The target was a winged helix-turn-helix transcriptional regulator from Methanobrevibacter, or possibly one domain of it.

Target sequence: MEEKLNKDEIWDLIGFIKISQTRYNTLKALEKDFLMPSEISRRTGIRTSQVSSALQKMKARGLVVCKNEHVRKGRIYMITEKGSMLLDMLDNNI

Starting minibinder sequence: SNNFFLDVDDEEDELALEGFNKFMKSLYKKAEEENKPGGKLTREEIREGIKAFIKAFKEYRRRRQQ

The predicted pose of the binder on its target:
Amino acid sequence: MEEKLNKDEIWDLIGFIKISQTRYNTLKALEKDFLMPSEISRRTGIRTSQVSSALQKMKARGLVVCKNEHVRKGRIYMITEKGSMLLDMLDNNI
Amino acid sequence: SNNFFLDVDDEEDELALEGFNKFMKSLYKKAEEENKPGGKLTREEIREGIKAFIKAFKEYRRRRQQ
């Protein structure tokens, strides 16, 4: 039986990001910009395939969204409010 | 800020995430058994738990490479 959402779920998300440098760097790259995986890869030095995998896992958790889901190439991602709040906690409170 | 991170491929990432979730559940359960206020972990306890998990996972990975 799943428990209802509370502040403890935010801590699970913190750990989700903290255990993965790729996820943190990918999310951070989207802090102020809408970017394609290739652009994130260029900025972070992370392989595009790893960036794409991180984006899918973060999208599944509501941290990013794809602005143009219908295309196969050139998908543009942006951080959500939840993702931005998570970054603020990671950078200022943890 | 604390920047303890793993650098893992996709296969290890699923294993690490599964292990992390189980590890944190164990810490929350122990906090309840020890009658901590509200059965909750403090921010520092969570941070130390994350660090401990990352260290343990790196050691586990090192042993598998032998």

All structures and binding effects described here were computed, and none was measured.

The first candidate, D13A, was predicted to be deleterious. In the first helix of the binder, D13 had formed salt bridges with target R23 and K57. Alanine cannot pair with these basic residues, which probably explains the result, although the candidate could not be placed reliably on the target.

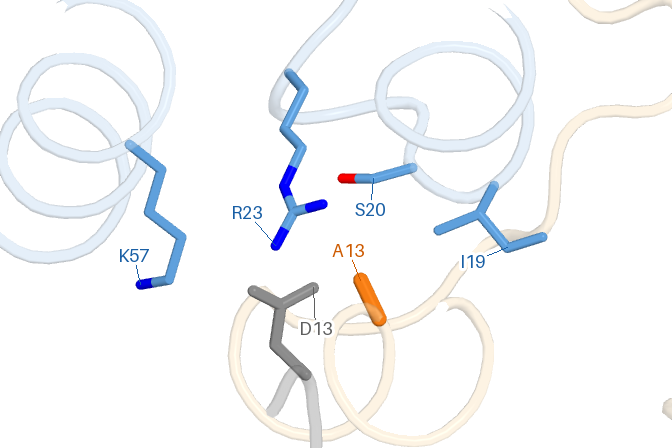
D13A near target R23 and K57, with the old side chain in gray, the new one in orange and target residues in blue. The close-ups each come from a single predicted structure, whose polar contacts are dashed; only those that persist from model to model count as bonds in the text.

S1T+I46F was predicted to be neutral. The binder's N-terminal serine had only grazed target D91 and I94, and threonine made no lasting contact. In the second helix, I46 had rested against target W11, while the larger phenylalanine also reached I14 and I94. Binder L6 gained a backbone hydrogen bond with target K18 as well, but these additions brought no net advantage.

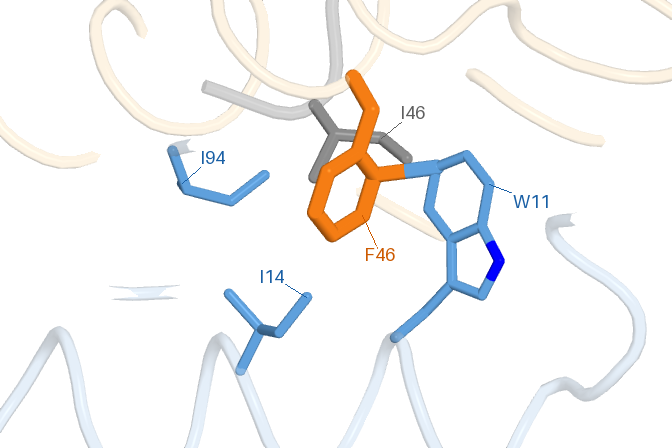
I46F with target W11, I14 and I94.

F4M+D13W was computed to be unfavorable. Binder F4, in the N-terminal loop, had lightly touched target K18, whereas D13 had held the salt bridges to R23 and K57. No dependable binding mode emerged. Replacing the acid with a bulky, uncharged ring was the likelier cause, though the substitutions were not separated.

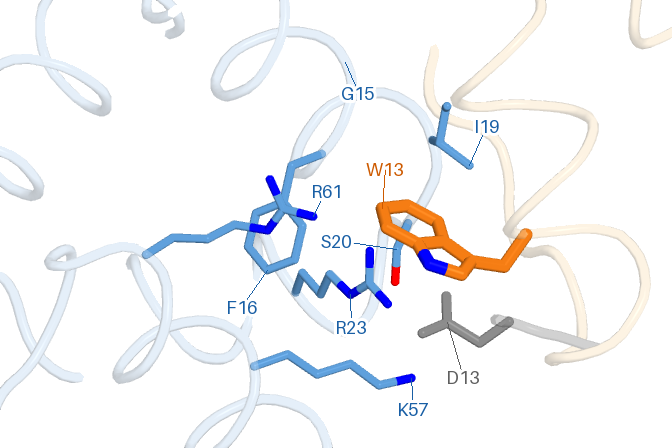
D13W among target F16, I19, R23, K57 and R61.

A16F+I50L was predicted to destabilize the complex. Binder A16, in the first helix, had just reached target I19, and I50, in the second, had brushed I14, G15 and K18. A larger or differently branched side chain may have crowded this surface, but the candidate's placement was too uncertain to tell.

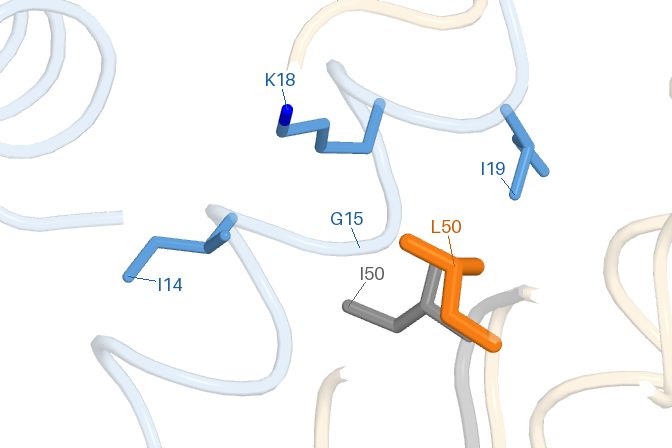
I50L, laid onto the parent's pose, beside target I14, G15, K18 and I19.

For F5I+I54V, the prediction was deleterious. The ring of binder F5 had lain against target K18, Q21 and Y24, and I54 in the second helix had met I19. Both substitutions reduced nonpolar surface, so either could have weakened the packing. The new contacts could not be established.

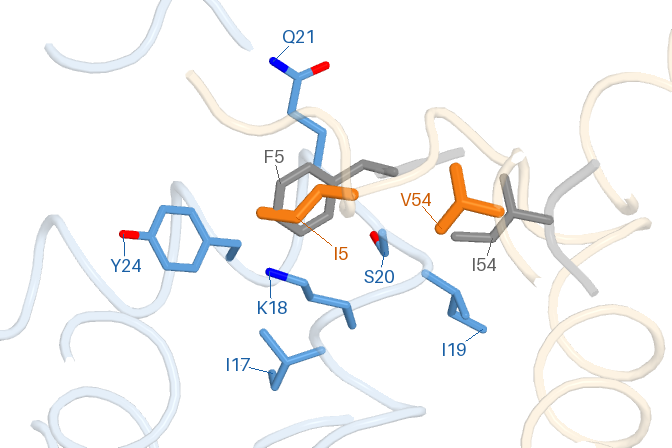
F5I+I54V near target K18, I19, Q21 and Y24.

S1E was predicted to be neutral. Serine had made only marginal contact with target D91 and I94, so there was presumably little to lose. This candidate lacked a well-defined pose, however, leaving the result in some doubt.

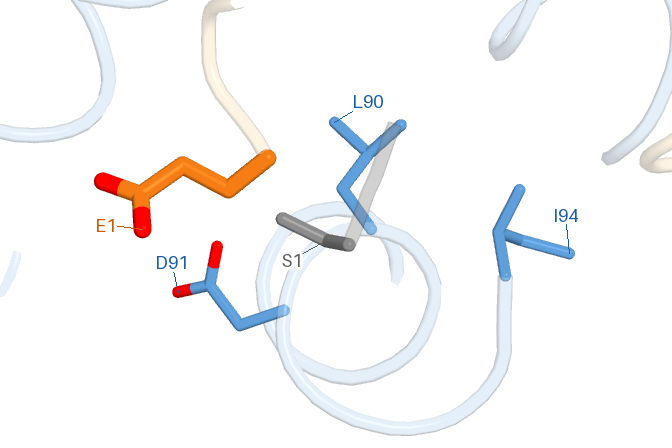
S1E near target L90, D91 and I94.

L17H was predicted to be strongly beneficial and became the parent. Leucine, in the binder's first helix, had packed against target F16 and I19. Histidine kept those contacts, extended them to D12 and G15, and hydrogen-bonded to the D12 side chain and the backbone of D12 and F16. Its flat, polar ring apparently suited a site where nonpolar surface adjoins hydrogen-bonding groups that leucine could not satisfy. The binder's loop also engaged more closely, with F4 and L6 bonding through the backbone to target K18, and D7 resting on Q21.

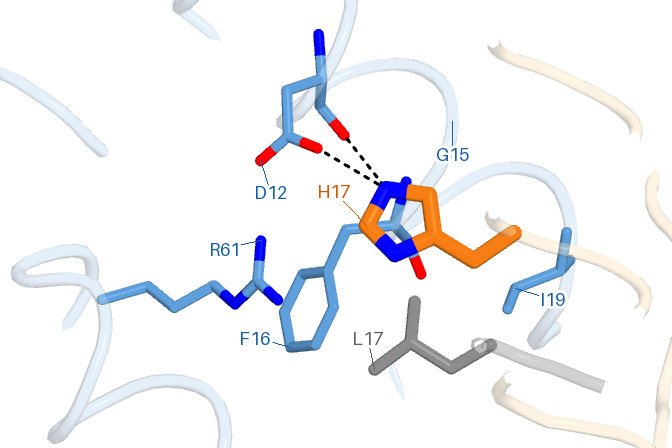
L17H with target D12, G15, F16 and I19.

N2E+H17V was computed to be highly unfavorable. Binder N2 had only skimmed target K18, L90, D91 and I94, whereas valine could reproduce none of the side-chain hydrogen bonds of H17 to D12 and F16. That loss seemed the likelier cause, but the arrangement of the complex was unresolved and the added glutamate may have contributed.

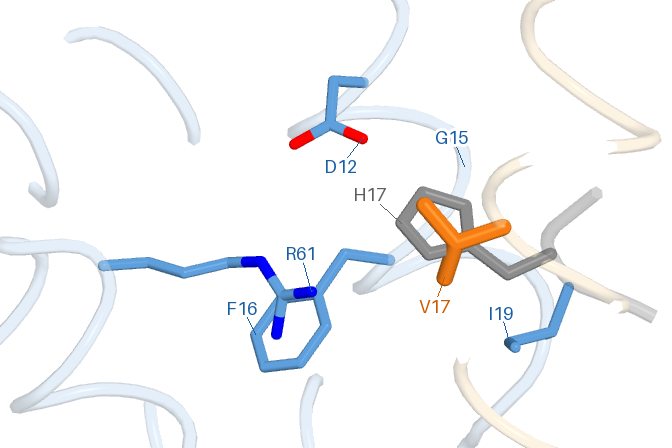
H17V beside target D12, G15, F16 and I19.

D13R was predicted to destabilize the complex severely. It put a positive charge where the binder's aspartate had paired with target R23 and K57. No convincing pose was found, consistent with repulsion replacing attraction.

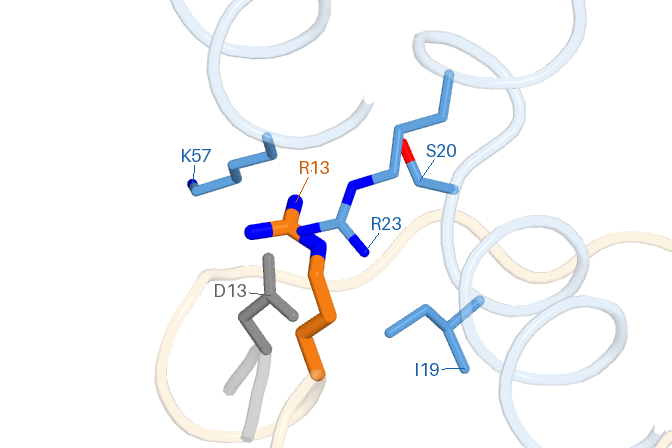
D13R near target R23 and K57.

F5H was predicted to be strongly deleterious. In this parent, binder F5 had covered target I17, K18, Q21 and Y24. The candidate's orientation was uncertain, but histidine's smaller, more polar ring was probably a poor match for a patch offering an aliphatic side chain, the hydrocarbon stem of a lysine and an aromatic ring.

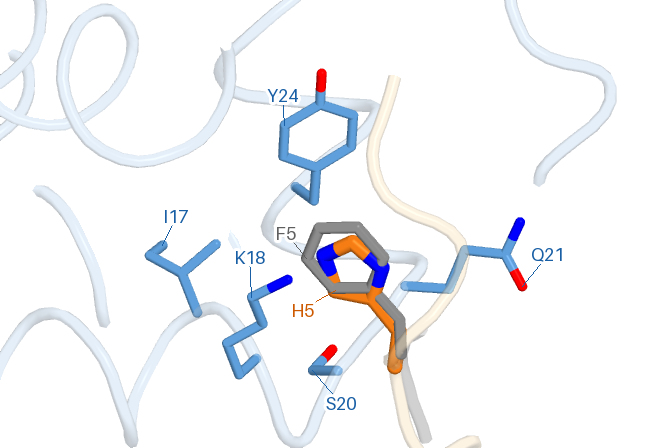
F5H near target I17, K18, Q21 and Y24.

N3D was computed to be neutral. Neither asparagine nor aspartate at this position in the binder's loop held a persistent contact with the target, so the new charge had no evident partner.

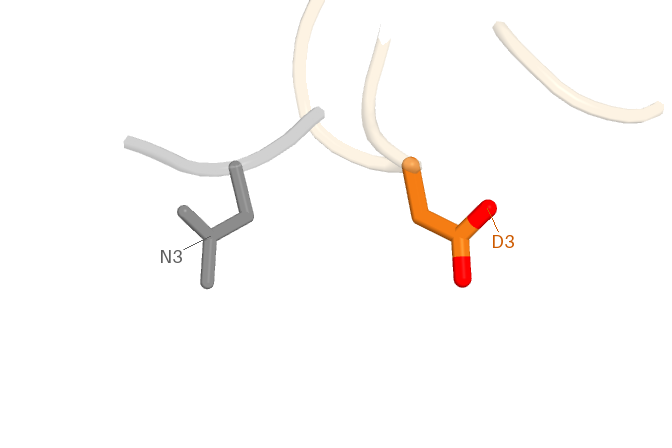
N3D, with the parent laid onto the new pose and no target residue close enough to draw.

F5Y+Y28F was predicted to stabilize the complex greatly, and both substitutions were carried forward. Binder Y5 packed against target I17, K18, Q21 and Y24, just as phenylalanine had. In the first helix, F28 kept the tyrosine's contacts with target K7 and W11. Elsewhere, binder F20 gained contact with target K18, and I46 lost one with I94. Both sites retained a six-membered aromatic ring, but the contacts did not explain so large a gain, and neither substitution could be credited alone.

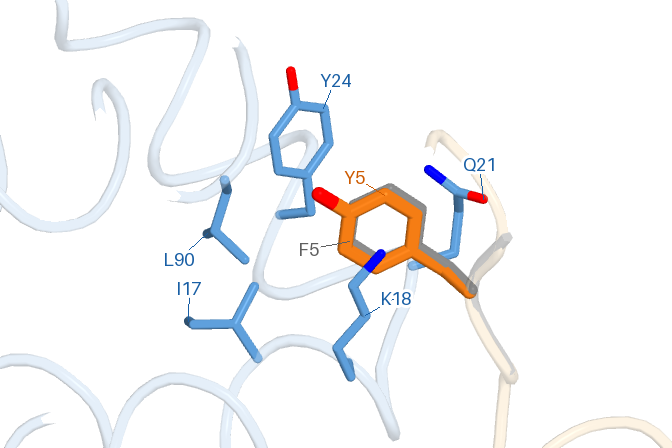
F5Y with target I17, K18, Q21, Y24 and L90.

D13F+M24W was computed to be very unfavorable and gave no reliable pose. Phenylalanine removed the binder's charge opposite target R23 and K57, while tryptophan added bulk where M24, further along the same helix, had touched target W11. The result fitted a need for an acid at position 13, so it said little about position 24.

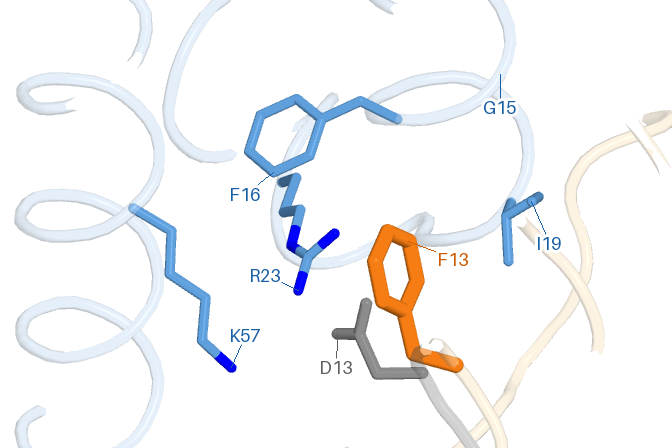
D13F near target F16, I19, R23 and K57.

The predicted effect of D7N was neutral. In the binder's loop, aspartate had leaned on target Q21. Asparagine kept that contact and added hydrogen bonds to the T22 side chain and the backbone of Q21 and T22, while binder I46 regained target I94. The new bonds may merely have replaced bonds to water, and the parent was retained.

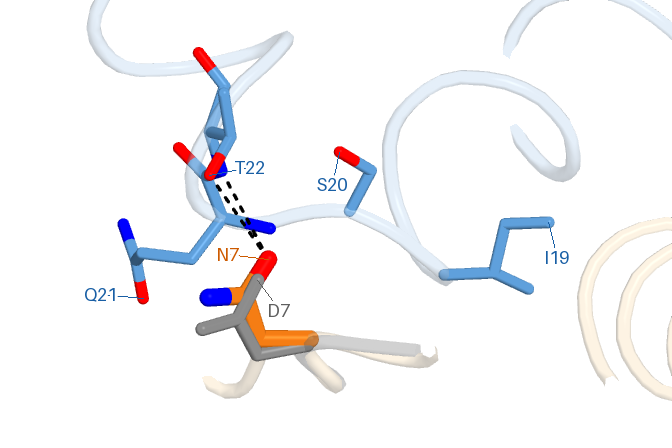
D7N with target S20, Q21 and T22.

L6I+F28M was predicted to be strongly deleterious. Binder I6 preserved the leucine's backbone hydrogen bonds with target K18 and Q21 and its packing on I19. M28 still met target W11 but no longer K7, and binder I46 picked up I94. Losing the aromatic ring at position 28 may have mattered, as may branching next to the bonded backbone at position 6, but the modest contact changes did not account for the size of the effect.

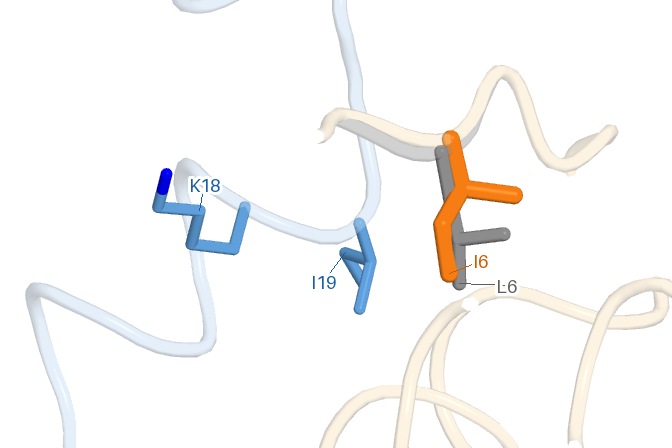
L6I beside target K18 and I19.

A56G was predicted to be neutral. Neither residue at this position in the binder's second helix engaged the target consistently. The contact between binder I46 and target I94 reappeared, once more without apparent benefit.

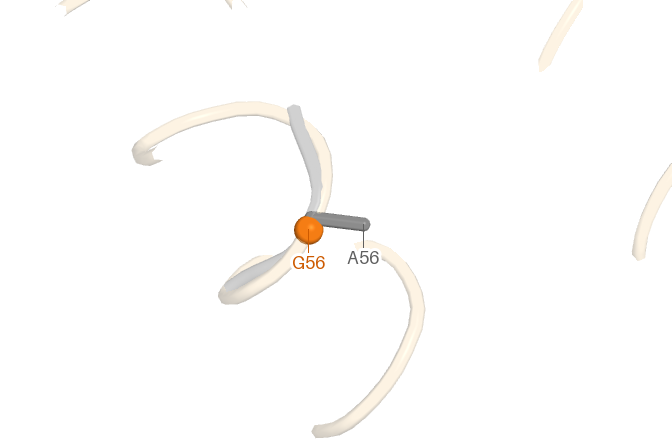
A56G, with no target residue close enough to draw.

D13Q+H17G was predicted to destabilize the complex markedly. Glutamine lacked the charge that binder D13 had presented to target R23 and K57, and glycine removed the ring that had bonded to D12 and F16 and packed on G15, F16 and I19. The binder could not be positioned with confidence, and either loss might have been responsible.

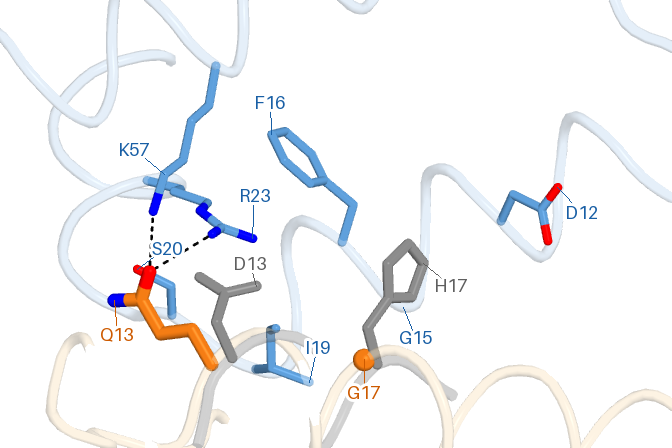
D13Q+H17G near target D12, F16, I19, R23 and K57.

D13E+I46Q was computed to be favorable and replaced the parent. Binder E13 kept the salt bridge with target R23 but not that with K57, and Q46 lay against target W11 as isoleucine had. In the second helix, R47 gained a hydrogen bond to the backbone of target N93 and I50 gained packing on I94, while F20 in the first helix lost its contact with K18. Retaining the negative charge probably made glutamate acceptable, although the gain could not be assigned to either substitution.

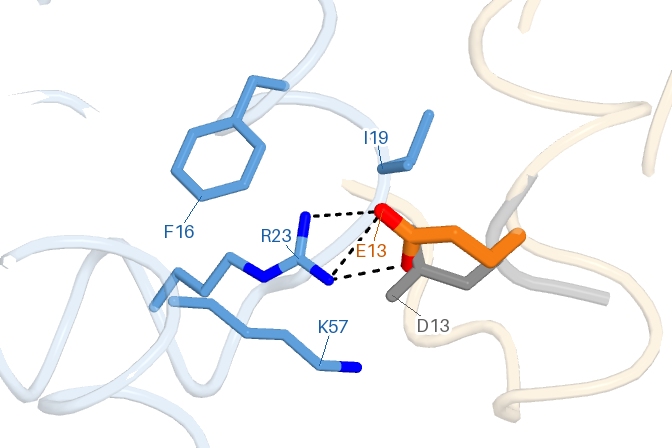
D13E with target F16, I19, R23 and K57.

This candidate was the best overall. It carried F5Y+D13E+L17H+Y28F+I46Q, had a confidently modelled interface, and was predicted to bind far better than the starting design.

Final sequence: SNNFYLDVDDEEEELAHEGFNKFMKSLFKKAEEENKPGGKLTREEQREGIKAFIKAFKEYRRRRQQ

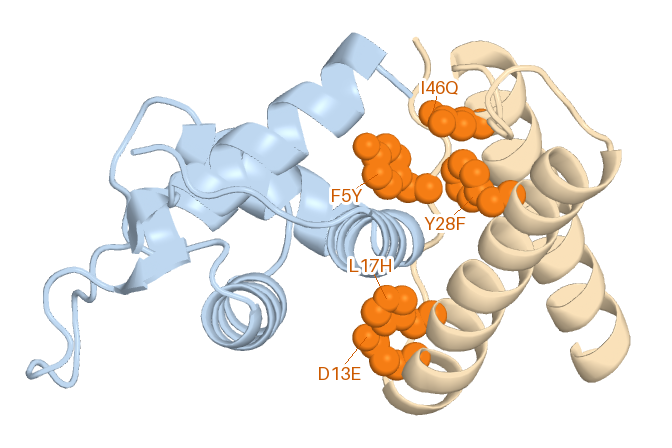
The final complex, with the target in pale blue, the binder in pale orange and the side chains that differ from the start as orange spheres.

Taken together, the predictions favored a binder that combined packing and hydrogen bonding at position 17, where histidine met target D12, G15, F16 and I19 and was the only substitution beneficial on its own. They also favored an acid at position 13, facing target R23, with binder D10 pairing with K57 in the final model. Position 5 was best served by tyrosine or phenylalanine against target I17, K18, Q21 and Y24, while the neighboring loop residues F4, L6 and V8 bonded through the backbone along target K18 to Q21. Binder F20, M24, F28, Q46 and I50 surrounded target W11, where an aromatic ring appeared preferable at position 28 and position 46 accepted varied side chains.

The predictions disfavored uncharged or basic residues at position 13 and histidine at position 5. On the weaker evidence of paired substitutions, they also argued against valine or glycine at position 17, isoleucine at position 5, and the combinations A16F+I50L and L6I+F28M. Substitutions at positions 1, 3, 7 and 56 made little predicted difference, even where they added hydrogen bonds.